Researcher: A phenylalanine on a loop of the target, an ATP-dependent DNA ligase from Paenibacillus, marks this site, offering a binder both its ring and its backbone.

The target sequence, possibly a single domain, is: MKIKNFKTIDAIILGYRTEPQFGLVLGLHFKTVRYKPVGIVEFGFRVDDKRAFLEIAKQIQTRIDKKTYWIEPMLCCQIQYLERTDQHQLRTTIFKGFLFDKDPENCYWTY

The starting nanobody is: QVQLVESGGGLVQPGRSLRLSCAASGYTISRAFMAWYRQAPGKQRELVASIFRNGATAYADSVKGRFTISRDNGKNTVYLQMNSLKPEDTAVYYCNVIIYEYWGQGTQVTVSS

Here is the predicted structure of the unmutated complex.
Amino acid sequence: MKIKNFKTIDAIILGYRTEPQFGLVLGLHFKTVRYKPVGIVEFGFRVDDKRAFLEIAKQIQTRIDKKTYWIEPMLCCQIQYLERTDQHQLRTTIFKGFLFDKDPENCYWTY
Amino acid sequence: QVQLVESGGGLVQPGRSLRLSCAASGYTISRAFMAWYRQAPGKQRELVASIFRNGATAYADSVKGRFTISRDNGKNTVYLQMNSLKPEDTAVYYCNVIIYEYWGQGTQVTVSS
Repeated sequence: MKIKNFKTIDAIILGYRTEPQFGLVLGLHFKTVRYKPVGIVEFGFRVDDKRAFLEIAKQIQTRIDKKTYWIEPMLCCQIQYLERTDQHQLRTTIFKGFLFDKDPENCYWTY
Repeated sequence: QVQLVESGGGLVQPGRSLRLSCAASGYTISRAFMAWYRQAPGKQRELVASIFRNGATAYADSVKGRFTISRDNGKNTVYLQMNSLKPEDTAVYYCNVIIYEYWGQGTQVTVSS
């Protein structure tokens, strides 16, 4: 039996989707690429997390592209995840909370 | 423990102004997201104004151009300046960082002729 070792990271919220279920598009900074999409988190939200986020997000929404609602990257969240892929994606992501005092400029892909 | 105390509400005639204050204790509001919400009787609470960590502000369409959110980090206080008040602005006003966590008692604003 494998023991699952979840890790945490602070990520930028780049956008959201509402279908087929609510999810946040996560971003991180790399050495040469900023605001790179690194996955979607769809689990771990408390009852009011979706409503609270959507009210704020509508105020800073920039565009809609392929059912993704993009927003100004001003908000951060803490994410648990199990693994990182070779394509720099986070897998088995769990939302742990918004980080309303975190600077989006300080959310790096850590090795 | 975090405590948010709203003040500055009252009864005013349409077209007048009020300034609401939100004093925080147990939580430092500098460089953090803060927002004002309001709730009229029989209606759901709605987001009115936001101030983001970088100082950018955003507003509900119904209050744009009339309301201004600001903060004084030295006093750990967020303000809502409400100009050109309308009867439709009648509500209890709340400040909050997360709508499901640190709610205060609110402050009543009544706009009536």

How do they meet?

Modeller: Every structure and binding effect here is a model's prediction, and none should be taken as an experimental result. Numbering runs sequentially along each chain, without an antibody scheme.

That phenylalanine is target F100, which touches binder F33, V97 and I98. Binder F52 covers a hydrophobic patch of target I56, I60, M74 and L75. Among the polar contacts, binder S50 meets target Q59, and binder R53 reaches target D101 and D103.

Researcher: Binder Y59, in CDR2, only grazes target Q59. What does Y59Q do?

Modeller: It is predicted to be tolerated, with no real gain, so the starting sequence remains the parent, the best design so far. The glutamine also just brushes target Q59, suggesting a peripheral position.

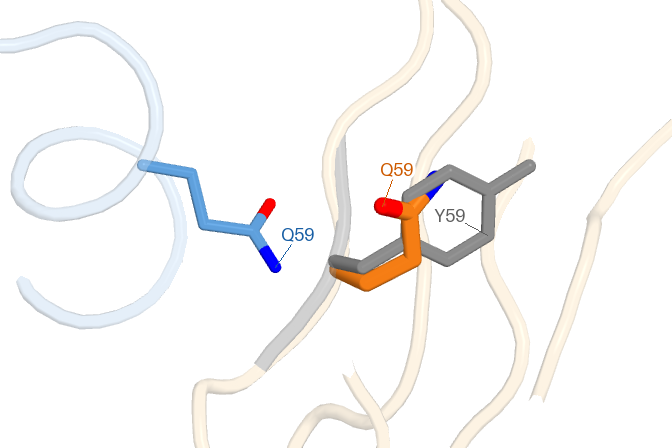
Y59Q near target Q59, with the old side chain gray, the new one orange and the target blue. These views use one predicted model apiece and draw its polar contacts as dashes; some don't hold up in repeat predictions, and the text doesn't count them.

Researcher: Binder S50 hydrogen-bonds to target Q59, and V97 in CDR3 rests against target F100. What about S50N+V97A?

Modeller: That design underperforms in silico and has no reliable pose. Asparagine may crowd the serine's space, or alanine may cover the ring less well; the pair cannot separate these.

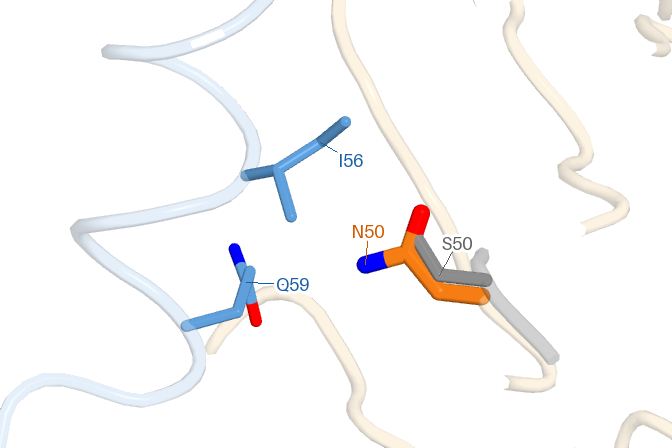
S50N with target I56 and Q59.

Researcher: And A56R, where the CDR2 alanine scarcely reaches target M74?

Modeller: It is superior by the score and becomes the parent. The arginine forms a salt bridge with target E72 and lies against M74. Its longer reach probably helps, at least in this parent.

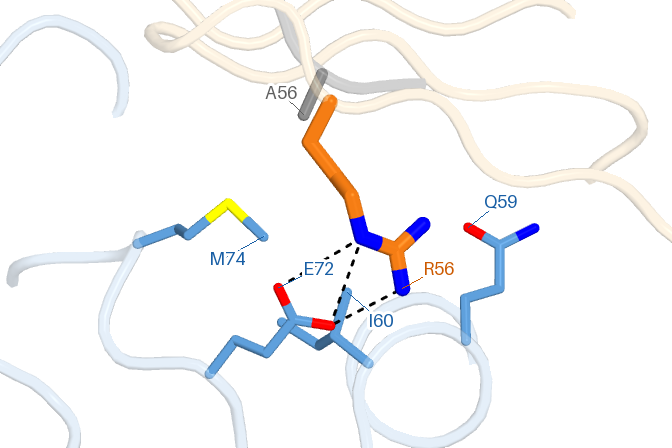
A56R among target Q59, I60, E72 and M74.

Researcher: What if R56G replaces that arginine, with its contacts to target E72 and M74?

Modeller: The design is less likely to bind, by the model, so arginine stays. Glycine hardly meets target M74, and binder V97 loses target F100. Lost reach and a looser backbone could both contribute.

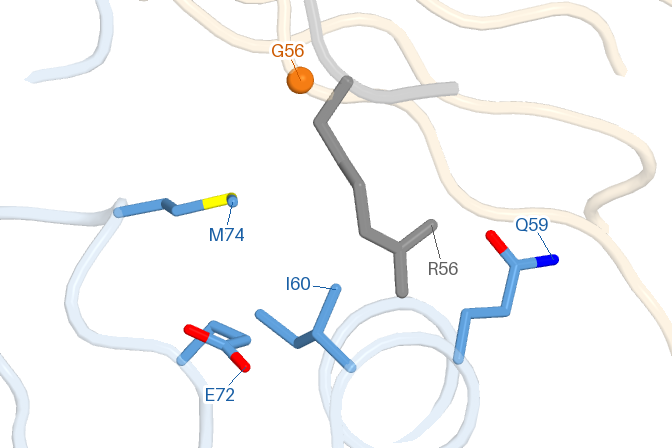
R56G among target Q59, I60, E72 and M74.

Researcher: S50T+F52T changes CDR2's serine at target Q59 and its ring on target I56, I60, M74 and L75. How does it fare?

Modeller: It is far inferior by the score, and no dependable pose emerges. Threonine is plausibly too small to replace the ring and too bulky to replace the serine, but this design cannot apportion the loss.

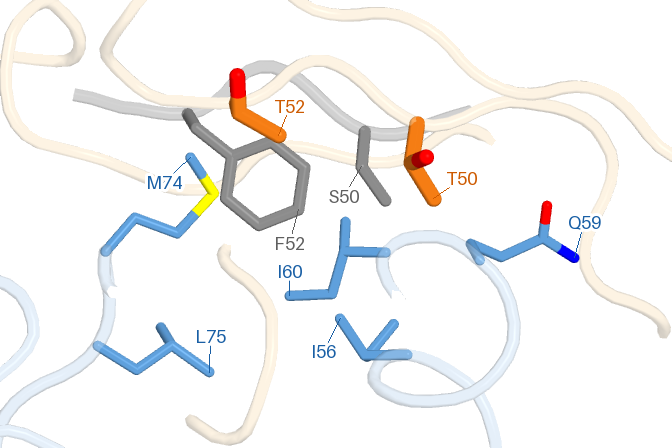
S50T+F52T with target I56, Q59, I60, M74 and L75.

Researcher: In CDR2, R53 hydrogen-bonds to the backbone of target D101 and lies against D103 in a salt bridge. What follows from R53N?

Modeller: The substitution is predicted to be severely damaging. The binder cannot be placed with confidence, probably because a short, neutral amide cannot replace arginine's reach and charge at this acidic loop.

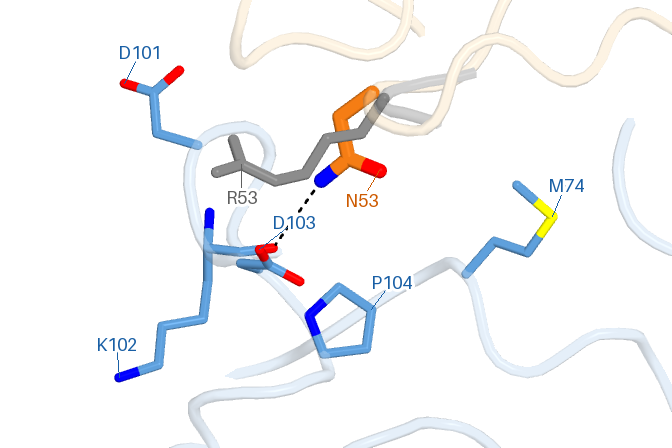
R53N with target M74 and D101 through P104.

Researcher: In the parent's CDR3, I98 contacts target A52, I56 and F100, while I99 contacts target F98 and F100. What does I98P+I99Q give?

Modeller: It outperforms the parent in silico, and both substitutions carry forward. Proline keeps the same partners. Glutamine stays on target F100 and hydrogen-bonds to the backbone of target F98. A stiffer loop, the new bond or both may be responsible.

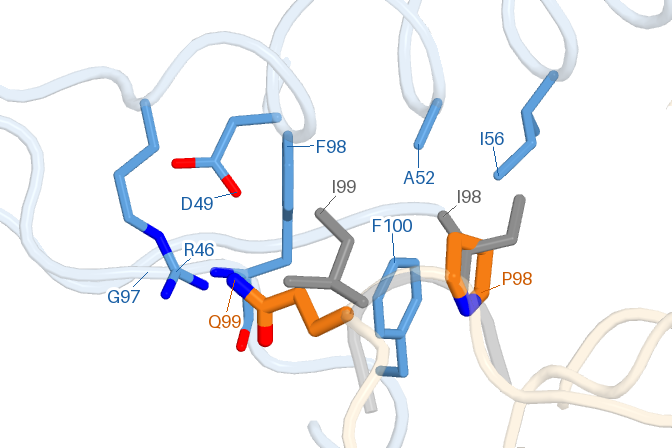
I98P+I99Q with target residues including A52, I56, F98 and F100.

Researcher: How about S50Q alone, at the serine bonded to target Q59?

Modeller: By the model, this design is much less likely to bind. It finds no convincing pose. Glutamine can form hydrogen bonds too, so the likely trouble is its size.

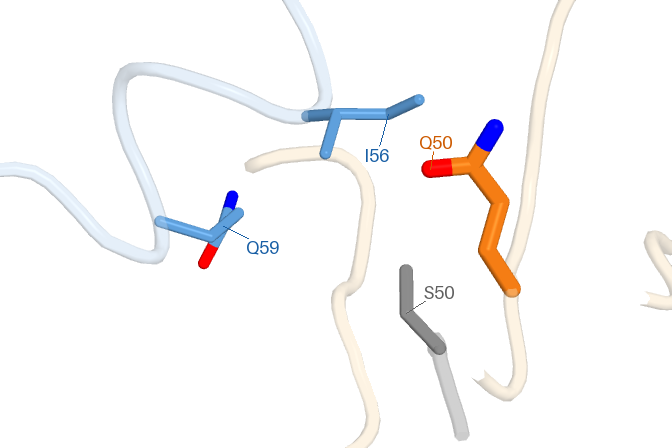
S50Q beside target I56 and Q59.

Researcher: Binder Y100, in CDR3, touches target R46, D48 and D49 in the starting design but has no stable partner in this parent. What does Y100N change?

Modeller: The two are about level by the score, and the parent stands. Asparagine has no stable partner either, and binder V97 slips off target F100. The tyrosine seems to contribute little here.

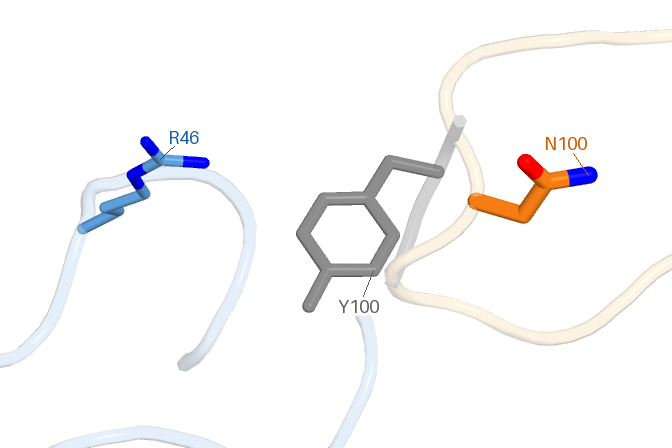
Y100N near target R46.

Researcher: Its neighbour, binder E101, also lacks a lasting target contact. And E101G?

Modeller: That is predicted to be advantageous, making a new parent. Glycine has no lasting contact itself, but binder Y27 now meets target D101, binder P98 meets target F98, and binder Q99 bonds to the backbone of target F100. Packing is lost between binder R56 and target M74, and from binder V97 and Q99 to target F100. Glycine may let CDR3 resettle, or removing a negative charge may suit an acidic site.

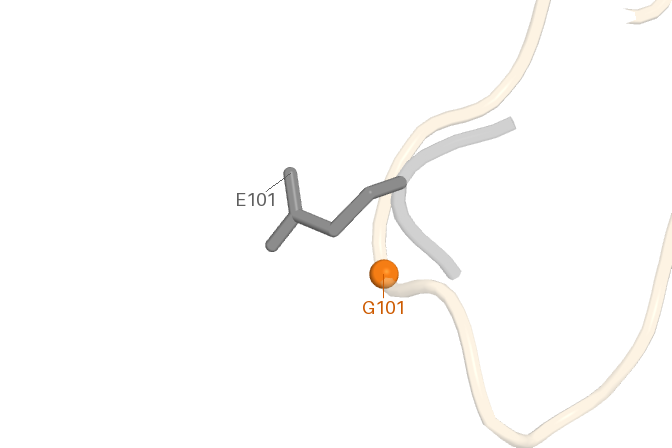
E101G, with no target residue close enough to draw.

Researcher: A32G+Y59K alters a CDR1 alanine resting on target D101 and the tyrosine skimming target Q59. What happens?

Modeller: The design is more likely to bind, by the model, and both substitutions enter the parent. Glycine only brushes target F100 and D101, lysine only brushes target Q59, and binder V97 regains target F100. These contacts do not clearly explain the gain, and neither substitution can be credited alone.

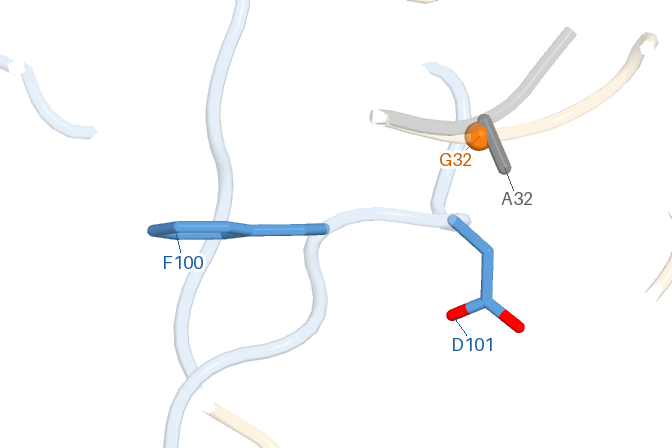
A32G beside target F100 and D101.

Researcher: In CDR1, F33 sits against target I56, L75 and F100 and pairs backbones with F100. Binder Y100 now grazes target D101. What about F33D+Y100K?

Modeller: It underperforms badly in silico, leaving the pose uncertain. I suspect the aspartate, which puts a charge where a ring covers hydrophobic surface, although the lysine's share is unknown.

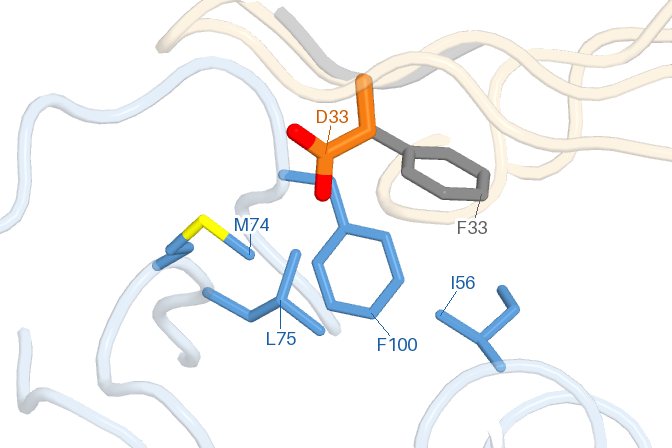
F33D, laid onto the parent's pose, with target I56, M74, L75 and F100.

Researcher: Also in CDR1, Y27 leans on target D101. How does Y27F compare?

Modeller: It is inferior by the score. Phenylalanine holds no steady contact, binder P98 loses target I56 and F98, and binder Q99 also loses target F98. The hydroxyl may suit the polar edge and indirectly help position CDR3.

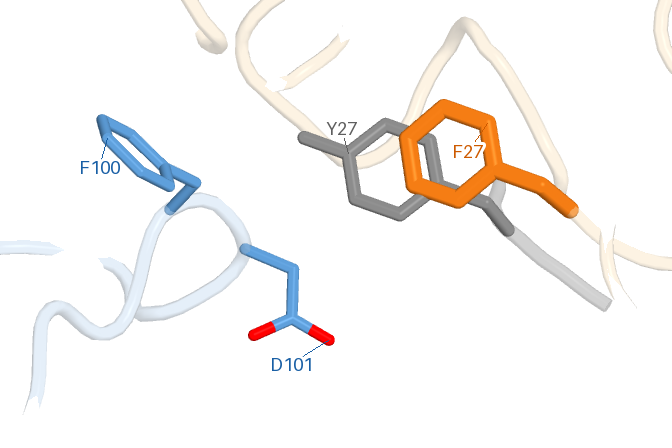
Y27F near target F100 and D101.

Researcher: Binder Q99 lies along target F98, L99 and F100, hydrogen-bonding to the F100 backbone and to D101. What does the reversion Q99I do?

Modeller: It is predicted to be damaging. Isoleucine touches target F98 and F100 without those bonds, and binder P98 loses target I56 and F98. This isolates glutamine's value in this parent, probably as a polar anchor for the loop.

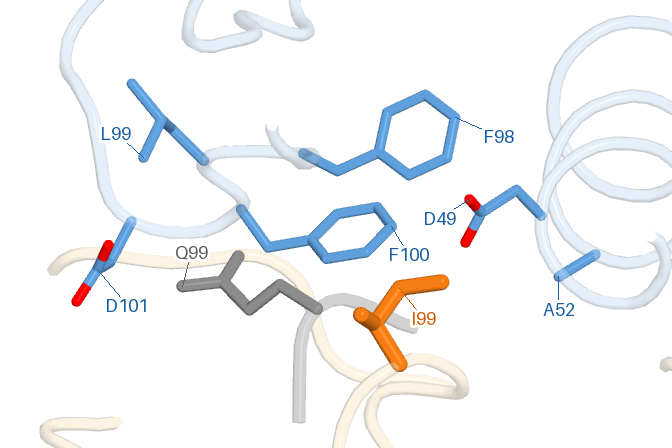
Q99I with target residues including F98, L99, F100 and D101.

Researcher: P98N+Q99P replaces that same glutamine and the proline contacting target A52, I56, F98 and F100. What is the result?

Modeller: In silico, it underperforms the parent. Asparagine keeps only target F100, the new proline touches target A52 and F100, and binder Y100 picks up target R46 and F98. Those gains apparently fail to offset the lost packing and hydrogen bonds.

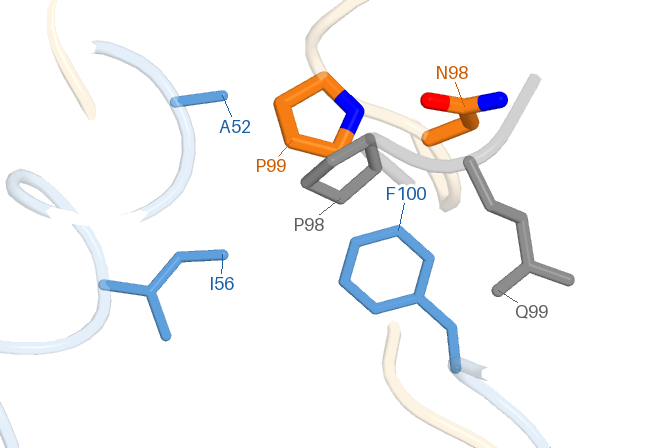
P98N+Q99P, with the parent laid onto the new pose, beside target A52, I56 and F100.

Researcher: Binder R56 currently pairs with target E72 and touches M74. What about reverting it with R56A?

Modeller: The substitution is predicted to be tolerated, with little difference, and the parent keeps arginine. Alanine has no persistent contact, so the salt bridge looks dispensable here despite arginine's earlier benefit. Perhaps the intervening substitutions reduce reliance on it.

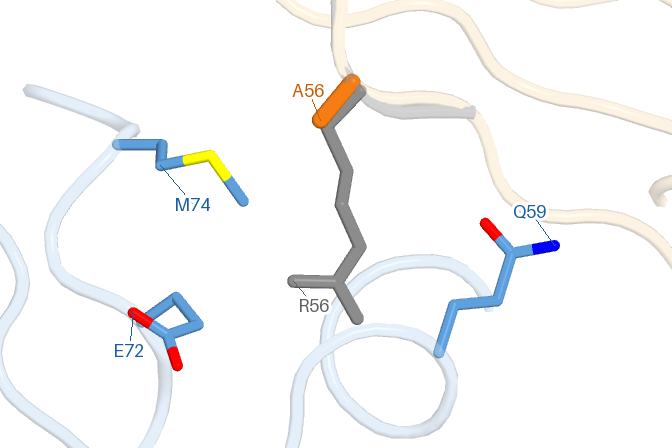
R56A near target Q59, E72 and M74.

Researcher: What does F52M do to the binder's ring position over target I56, I60, M74 and L75?

Modeller: The model makes this design far less likely to bind, and gives it no trustworthy pose. Methionine is hydrophobic too, so the patch seems to need a broad, rigid ring.

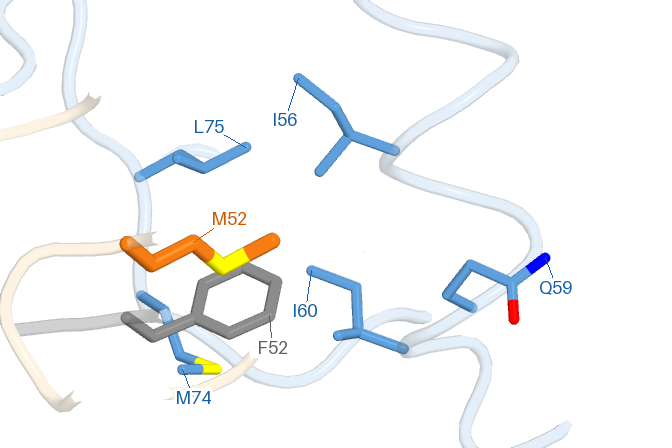
F52M with target I56, Q59, I60, M74 and L75.

Researcher: And S50T by itself, at the serine that bonds to target Q59?

Modeller: It is predicted to be strongly damaging. Threonine keeps that bond, and binder Q99 gains one to the backbone of target D101. However, binder F33 loses its backbone pairing with target F100, binder Y27 leaves target D101, and binder R45 loses its backbone bond to target R51. One extra methyl group may displace the binder, consistent with the other larger residues here.

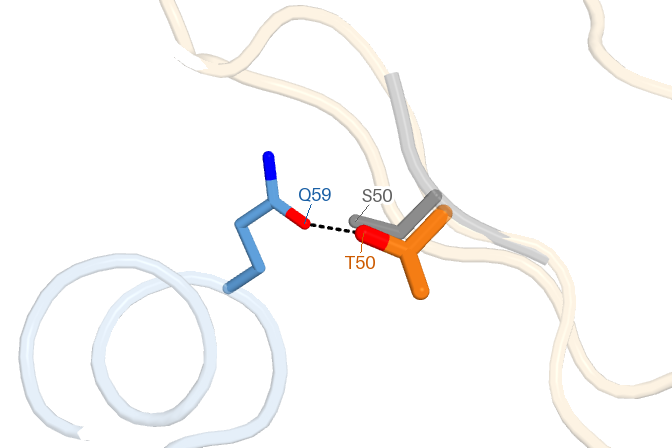
S50T beside target Q59.

Researcher: Which design is best overall?

Modeller: The one carrying A32G+A56R+Y59K+I98P+I99Q+E101G. It is far superior to the start by the score, and its interface is predicted with confidence.

Its sequence is: QVQLVESGGGLVQPGRSLRLSCAASGYTISRGFMAWYRQAPGKQRELVASIFRNGRTAKADSVKGRFTISRDNGKNTVYLQMNSLKPEDTAVYYCNVPQYGYWGQGTQVTVSS

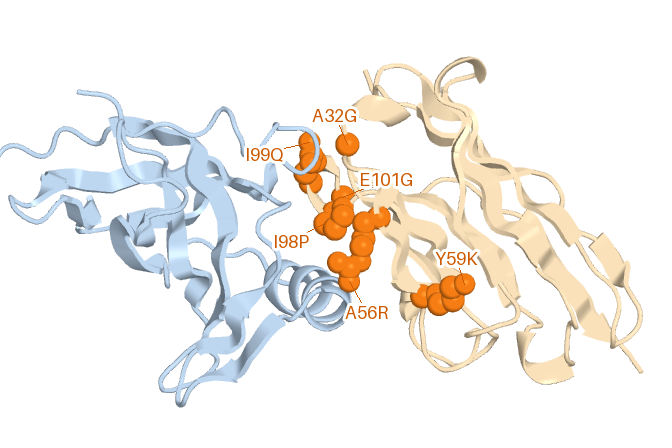
The final complex, with the target pale blue, the binder pale orange and side chains differing from the start as orange spheres.

Researcher: What does this target want from a binder?

Modeller: The predictions favor aromatic rings over the hydrophobic surface formed by target I56, I60, M74, L75 and F100. Binder F52 is the clearest case, with F33 supported by its contacts and a paired substitution. They also favor a small serine at binder position 50 facing target Q59, and the long, positive binder R53 facing target D103.

Around target F98 to D101, the preferred binder combines P98 for packing, Q99 for hydrogen bonds and Y27 at the polar edge, with glycine at binder position 101 acting indirectly. Binder G32 and K59 are favored as a pair. Binder R56 helps in one context but is optional in another, and binder positions 59 and 100 allow some variation.

The predictions argue against enlarging binder S50, replacing the rings of F33 or F52, swapping R53 for a short neutral residue, putting glycine at position 56, or stripping the polar groups from Y27 and Q99. Even conservative substitutions such as S50T and F52M carry a large predicted cost.